Designing a minibinder for RPABC3

A surface that mixes greasy and charged side chains poses a chemical problem: a binder must bury the former without leaving the latter stripped of water and unpartnered. Here that surface belongs to RPABC3, a subunit shared by RNA polymerases I, II and III, from Cuscuta sect. Cleistogrammica. All structures and binding effects come from modelling and assessing interfaces by computer, not from measurement.

Target sequence: MSNIVFDETFKIVGIDVDGKIYDKVSRIDAKGEDGITDMVLDINSEIYPVFVNKLYRMVLSRTLDLGGSDNHPEGKTISLADKFEYIMHGLLYKVAEESSKVAVYISFGGLQLKLCSAPLNMSKFKLDQRLFLLLRKI

Starting binder, 80 residues: MSARFRLRPVSVQEFDDLDAFLAAIDEAIASLPRDNPPIIRALPGPRGRRYRLVIYTTEDADPGRYRFYLDDPPLAERAQ

Structure prediction before any mutation:
């Protein structure tokens, strides 16, 4: 089975829109290109600045190994880490229903993710699941 | 006028070898407290030093206060 539990392209629609100021952290509001997913994400913007109206691929994965089958020869490592620019590791601590959608909440050492989408898109998430978040510019 | 959430770097390690980088990530995750997992950056650099593992902590911050209650808790500390 795939180790990737979520994979979507997001457009950044706002940064720090509530006026709250955090040292080296930005809170990002983004909308999925699928038309149904909303994301609120805290990132270390000192080392990885992002920009409004730009597109980013966001992947949540149980491992950094490439998903699906893992039948590579010895000595050749293939990793999601080489395909992405920014990686955080965190813990899924809450699953909630919001209207007709499902919201999951993940903490990355205190940096928060709220991800809300249709139930079918959210079926691979489990409470207490440890996940890597991976981000890259498109 | 605002609450602070502070990232404090604890260690920085650099690698050219992907396998060494992945092993360091696994070790960092295994050795850190459950509620304070590392913040990891993989950065494909312009040369040689391809991977940088930066471990941050929020131990100098109040993690409970700065967990960013996405459910809009009634005690949002920055509003006042």
């Amino acid at each position: 089975m795939s180790n990737i539990v979520f994979d979507e392209t997001f457009k950044i629609v706002g940064i720090d829109v509530d006026g709250k100021i955090y040292d080296k952290v930005s809170r990002i509001d983004a909308k999925g290109e699928d038309g149904i997913t909303d994301m609120v994400l805290d990132i270390n913007s000192e080392i990885y600045p992002v920009f409004v109206n730009k597109l980013y691929r966001m992947v949540l994965s149980r491992t950094l190994d490439l998903g699906g089958s893992d039948n590579h020869p010895e000595g050749k490592t293939i990793s999601l880490a080489d395909k992405f620019e920014y990686i955080m590791h965190g813990l899924l601590y809450k699953v909630a229903e919001e209207s007709s959608k499902v919201a999951v909440y993940i903490s990355f050492g205190g940096l928060q993710l709220k991800l809300c989408s249709a139930p079918l898109n959210m079926s691979k998430f489990k409470l207490d699941q440890r996940l890597f978040l991976l981000l890259r510019k498109i | 006028m605002s609450a602070r959430f502070r990232l404090r770097p604890v260690s920085v390690q650099e690698f050219d070898d992907l396998d060494a980088f992945l092993a360091a990530i696994d070790e960092a995750i295994a050795s850190l407290p459950r509620d304070n997992p590392p913040i990891i950056r993989a950065l494909p650099g312009p040369r040689g030093r391809r991977y940088r593992l930066v471990i941050y902590t929020t131990e100098d911050a109040d993690p409970g206060r700065y967990r960013f209650y996405l459910d809009d808790p009634p005690l949002a500390e920055r509003a006042q």

Every edit is to the binder, and each mutant is built from and compared with the working design, the best so far.

How would you characterise the impact of Leu7Phe and Ile29Thr on the bound state? They sit in the first strand and first helix of a starting binder that the model cannot place reliably.

Result: The bound state is predicted to be destabilised. Placement stays uncertain, so contacts offer no explanation.

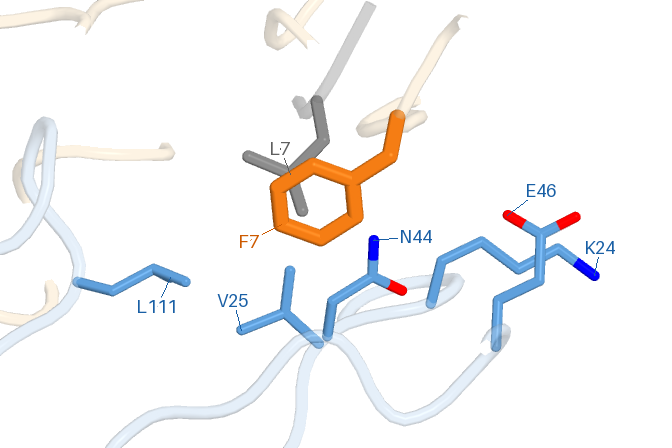
Leu7Phe near target Val25 and Asn44, with the old side chain gray, the new one orange and target residues blue. Throughout, dashed lines are the polar contacts of just the one model drawn; a bond that most other predictions lack is treated as absent in the text.

What do Phe5Leu, Pro38Ile and Ala76Phe do to binding? They lie in the first strand, second strand and a loop, with no dependable contacts yet.

Result: They enhance predicted binding, and all are carried forward. Leu5 meets target Tyr22 and hydrogen-bonds to the Asp23 backbone, Ile38 pairs backbones with target His89, and Phe76 finds no consistent partner. Replacing proline supplies a backbone NH, which may help strand pairing, but no edit can be credited alone.

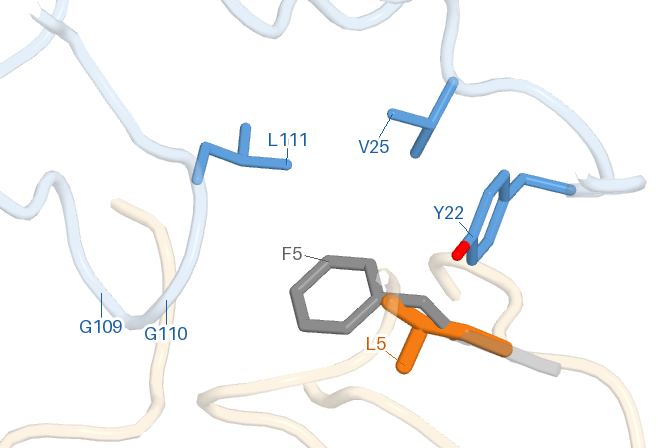
Phe5Leu near target Tyr22, Val25 and Leu111.

How do Arg4Lys and Arg49Lys look for binding? Loop residue Arg4 grazes target Ile21, while third-strand Arg49 forms a salt bridge with target Asp82.

Result: Poor; predicted binding deteriorates. Lys4 brushes target Tyr22, and Lys49 loses the bridge. Charge is conserved, so arginine's reach and forked tip may matter.

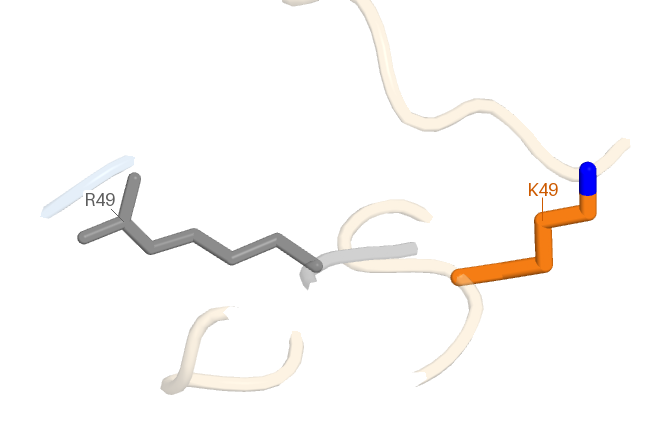
Arg49Lys, with the old binder overlaid on the new pose and no target residue near enough to draw.

Suppose Leu7Val, Asp35Thr and Ile38Trp were present. Would this become a poorer binder? Leu7 rests against target Val25 and Asn44, loop residue Asp35 skims target Gly109, and Ile38 pairs with target His89.

Result: Yes, a much poorer one in the prediction. No reliable placement survives. Shortening Leu7 or crowding the paired strand with tryptophan could be responsible.

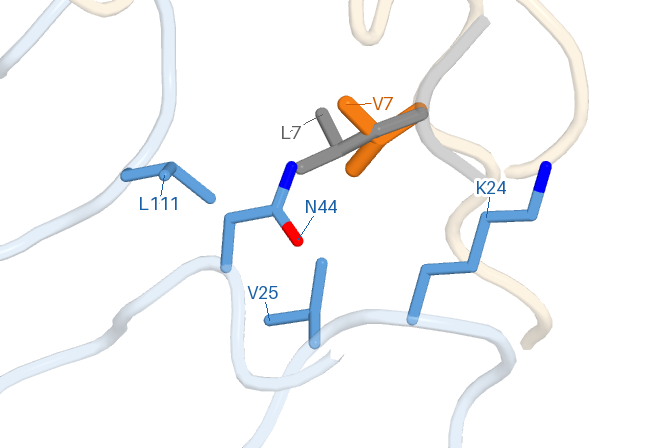
Leu7Val near target Lys24, Val25 and Asn44.

How would you characterise the impact of Pro74Arg on the bound state? This loop proline has no lasting target contact.

Result: The modelled bound state is destabilised. Arg74 finds no partner either, but the binder shifts, parting Leu18 from target Thr77 and Ile78, and Ile39 from target Asn44. Proline's rigidity may help hold the binder's shape.

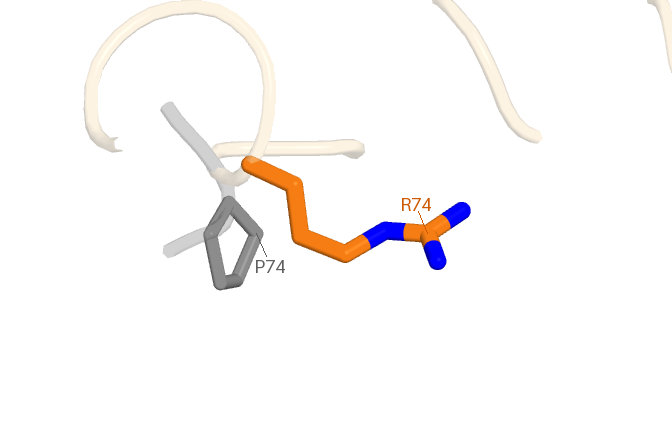
Pro74Arg, with no target residue near enough to draw.

What does Leu5Val do to binding? Leu5 lies against target Tyr22 and bonds to the Asp23 backbone.

Result: It impairs predicted binding. Val5 keeps neither contact, the binder moves, and its Tyr69 also leaves target Tyr22. Valine is probably too short to bridge the gap.

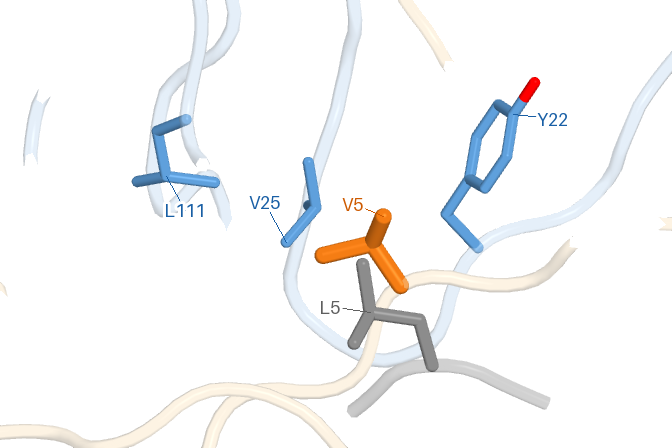
Leu5Val near target Tyr22, Val25 and Leu111.

How does Asp71Pro look for binding? Asp71 sits in a loop without a regular target partner.

Result: Unremarkable, with predicted binding about unchanged, so the working design stands. Pro71 also stays unengaged. Binder Leu70 gains target Tyr105 while Ile39 and Tyr69 lose contacts, changes that may roughly cancel.

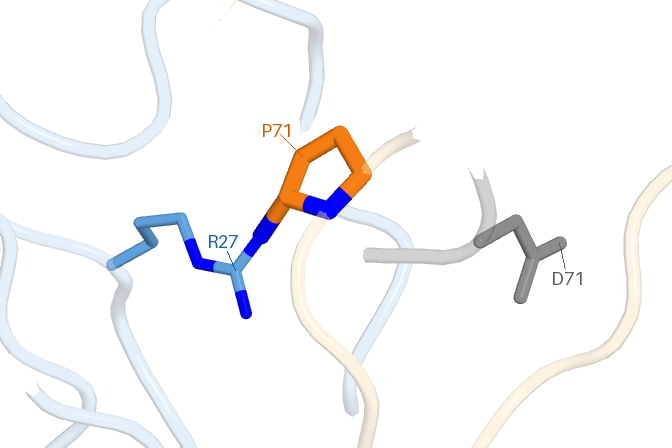
Asp71Pro near target Arg27, with the old binder overlaid on the new pose.

Suppose Ala42Val were present. Would this become a poorer binder? Second-strand Ala42 only just reaches target Ala81 and Phe84.

Result: No, a much better one by prediction, and the edit is kept. Val42 nestles against target Ala81 and Glu85, pairing backbones with Glu85. As the binder resettles, Arg41 gains target Tyr48 and Arg78 gains target Tyr93. Valine favors strands and likely fills space that alanine leaves empty.

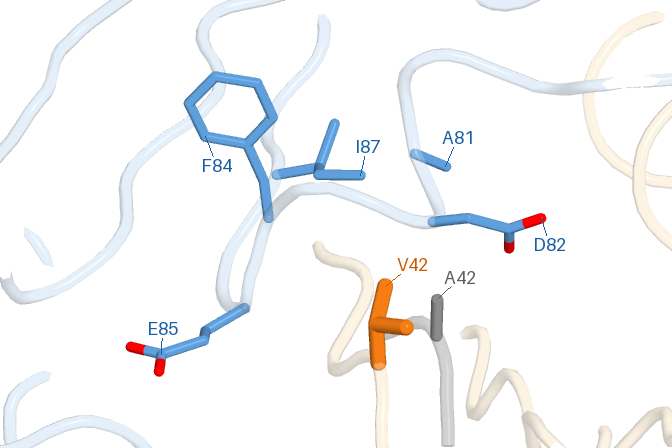
Ala42Val near target Ala81, Phe84 and Glu85.

How would you characterise the impact of Ile39Asn, Arg41Leu and Val54Phe on the bound state? In the second strand, Ile39 contacts target Tyr86 and Met88, while Arg41 lies along target Ile47 and Tyr48 and hydrogen-bonds to the Ile47 and Glu85 backbones. Third-strand Val54 has no stable contact.

Result: The computed bound state is destabilised. Phe54 reaches target Ile47, but Asn39 and Leu41 make only glancing contacts, and the shifted binder loses its pairing with target His89. Losing both greasy contact and hydrogen bonds probably outweighs any gain.

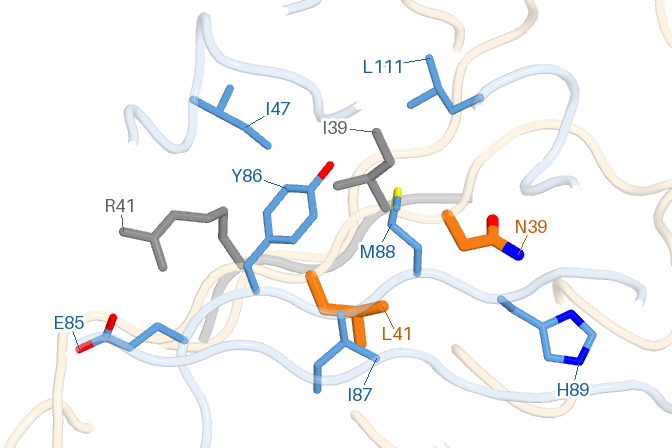
Arg41Leu and Ile39Asn near target Ile47, Tyr86 and Met88.

What do Asn36Gln and Arg41Leu do to binding? Loop residue Asn36 skims target Gly109, and Arg41 bonds to the target backbone.

Result: They greatly impair predicted binding. Gln36 still skims Gly109, while Leu41 retains only target Ile47. Leucine's side chain cannot donate hydrogen bonds, making it the likelier cause.

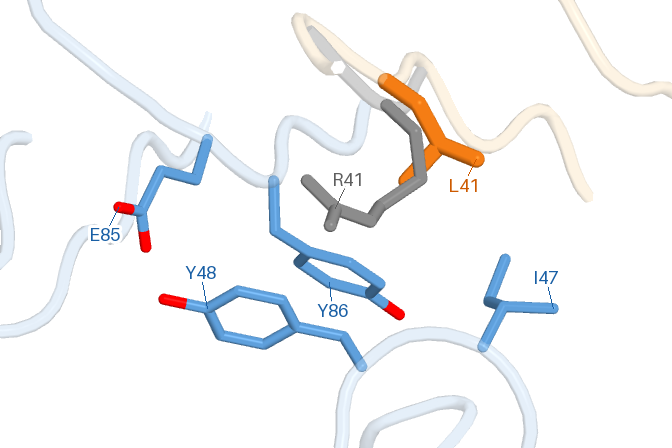
Arg41Leu near target Ile47, Tyr48 and Glu85.

How do Asn36Gln, Arg49Ile and Tyr56Trp look for binding? Asn36 grazes target Gly109; in the third strand, Arg49 now hydrogen-bonds to the target's Asp82 backbone and Tyr56 to its Asn44.

Result: Very poor; predicted binding deteriorates sharply. Gln36 changes little. Ile49 and Trp56 touch the same partners without hydrogen bonds, and Val42 leaves target Ala81. Bulk seems a poor substitute for these polar links.

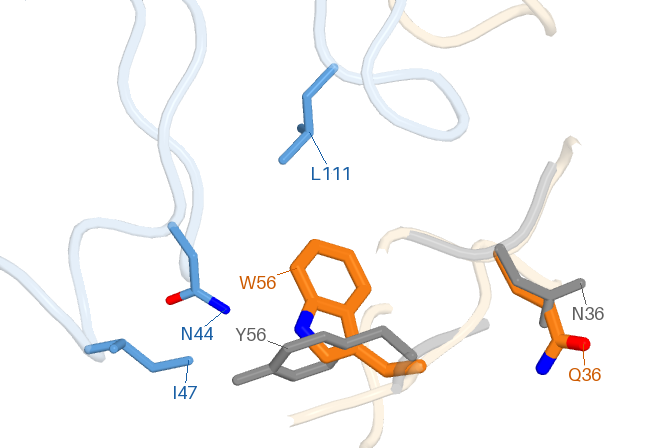
Tyr56Trp and Asn36Gln, with target Asn44, Ile47 and Leu111.

Suppose Leu18Arg and Ile39Asn were present. Would this become a poorer binder? First-helix Leu18 leans on target Thr77, Ile78 and Ser79, and Ile39 on target Tyr86 and Met88.

Result: Yes, the model expects a far poorer one. The binder shifts: Arg18 bonds to the target's Thr77 backbone and bridges to its Asp82, while Asn39 bonds to target Asn44. These polar gains apparently cannot repay the lost hydrophobic contact.

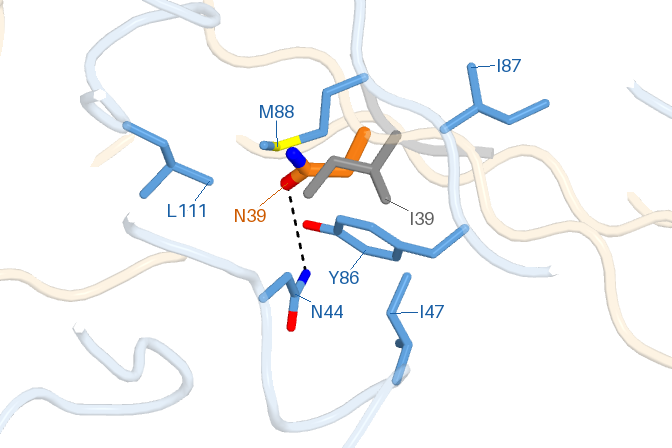
Ile39Asn near target Asn44, Tyr86 and Met88.

How would you characterise the impact of just Ile39Asn and Arg41Leu on the bound state? Ile39 covers target Tyr86 and Met88; Arg41 grips the target backbone.

Result: The predicted bound state is strongly destabilised. In a shifted pose, Asn39 only brushes target Met88 and Leu111, and Leu41 meets target Ile47 and Tyr86 without hydrogen bonds. The same pair fares less badly with Val54Phe, suggesting that phenylalanine offsets some damage.

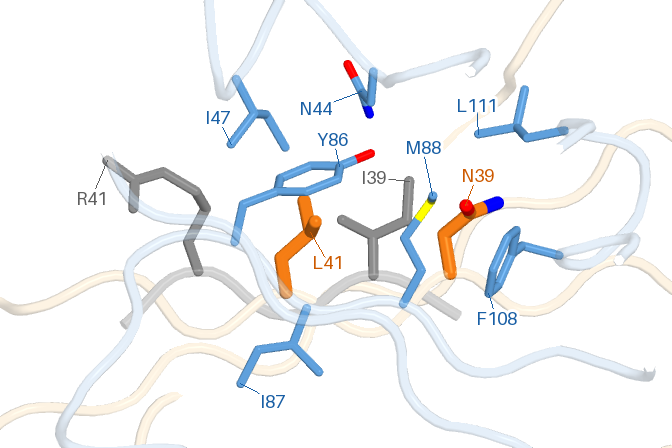
Arg41Leu and Ile39Asn near target Ile47, Tyr86 and Leu111.

What do Ile39Asn and Pro73Asp do to binding? Ile39 sits against target Tyr86 and Met88, while loop residue Pro73 has no persistent partner.

Result: They severely impair predicted binding, although Asn39 bonds to target Asn44 and Asp73 forms a salt bridge with target Arg27. Giving up the greasy contact at 39 is again a plausible cause, though Ile39Asn is never tested alone.

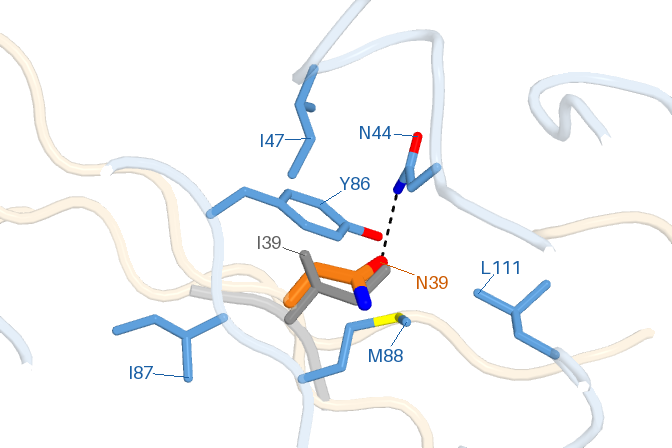
Ile39Asn near target Asn44, Met88 and Leu111.

How does Leu7Asn look for binding? Leu7 now fits against target Lys24, Val25 and Asn44.

Result: Poor; modelled binding deteriorates. Asn7 merely grazes target Asp23 and Lys24, and Leu5 loses its backbone bond to Asp23. A short polar side chain probably cannot cover Val25 as leucine does.

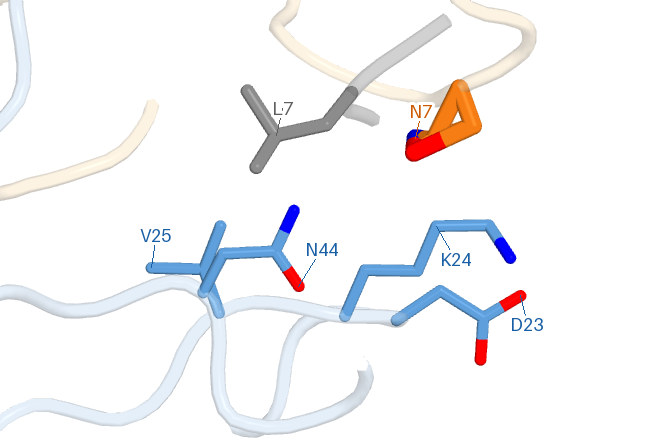
Leu7Asn near target Asp23, Lys24 and Val25.

Suppose Val54Phe and Leu75Asp were present. Would this become a poorer binder? Val54 has no firm partner, while loop residue Leu75 touches target Arg27 and Gln112.

Result: No, a better one is predicted, and both edits are kept. Phe54 reaches target Ile47, while Asp75 holds no steady contact and a few contacts elsewhere lapse. Phenylalanine's greater hydrophobic reach fits its earlier apparent benefit, but Asp75's contribution is unresolved.

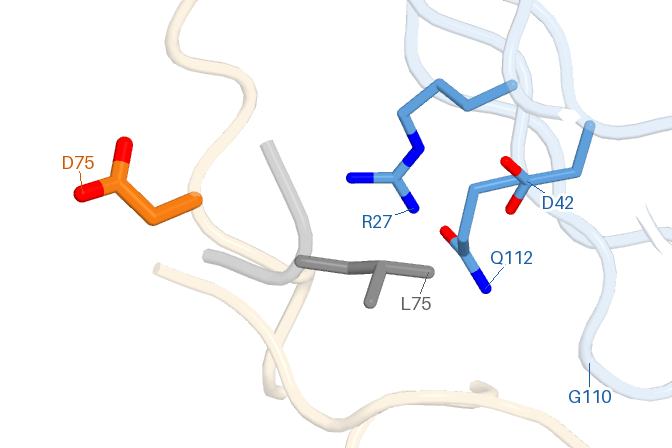
Leu75Asp near target Arg27, Asp42 and Gln112.

This mutant is the best overall, with a confidently modelled interface and far better predicted binding than the start. It carries Phe5Leu, Pro38Ile, Ala42Val, Val54Phe, Leu75Asp and Ala76Phe.

Final binder: MSARLRLRPVSVQEFDDLDAFLAAIDEAIASLPRDNPIIIRVLPGPRGRRYRLFIYTTEDADPGRYRFYLDDPPDFERAQ

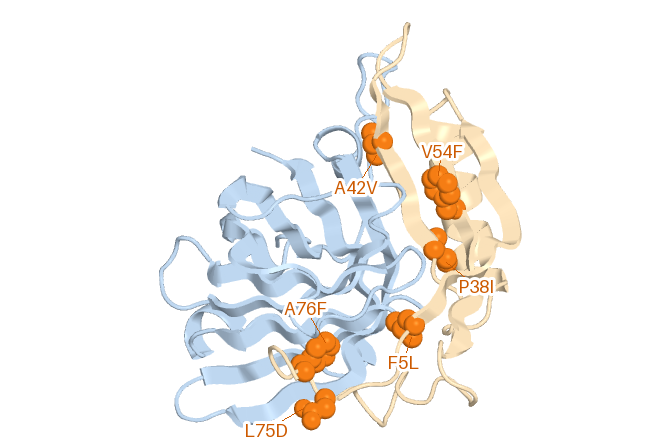
The final complex, with the target pale blue, the binder pale orange and side chains changed from the start as orange spheres.

What does this target want? The predictions favor a binder strand whose residues 38, 40 and 42 pair backbones with target His89, Ile87 and Glu85, with valine at 42 the clearest single gain. They favor hydrophobic side chains around it: leucine at binder positions 5 and 7 and, on evidence from combined edits, Leu18 against target Ile78, Ile39 against target Tyr86 and Met88, and Phe54 against target Ile47. Combined edits also support keeping the hydrogen-bonding Arg41, Arg49 and Tyr56.

The predictions argue against shortening the first-strand leucines, replacing Pro74 with arginine, swapping hydrogen-bond donors for greasy bulk, or trading hydrophobic contacts for new polar links.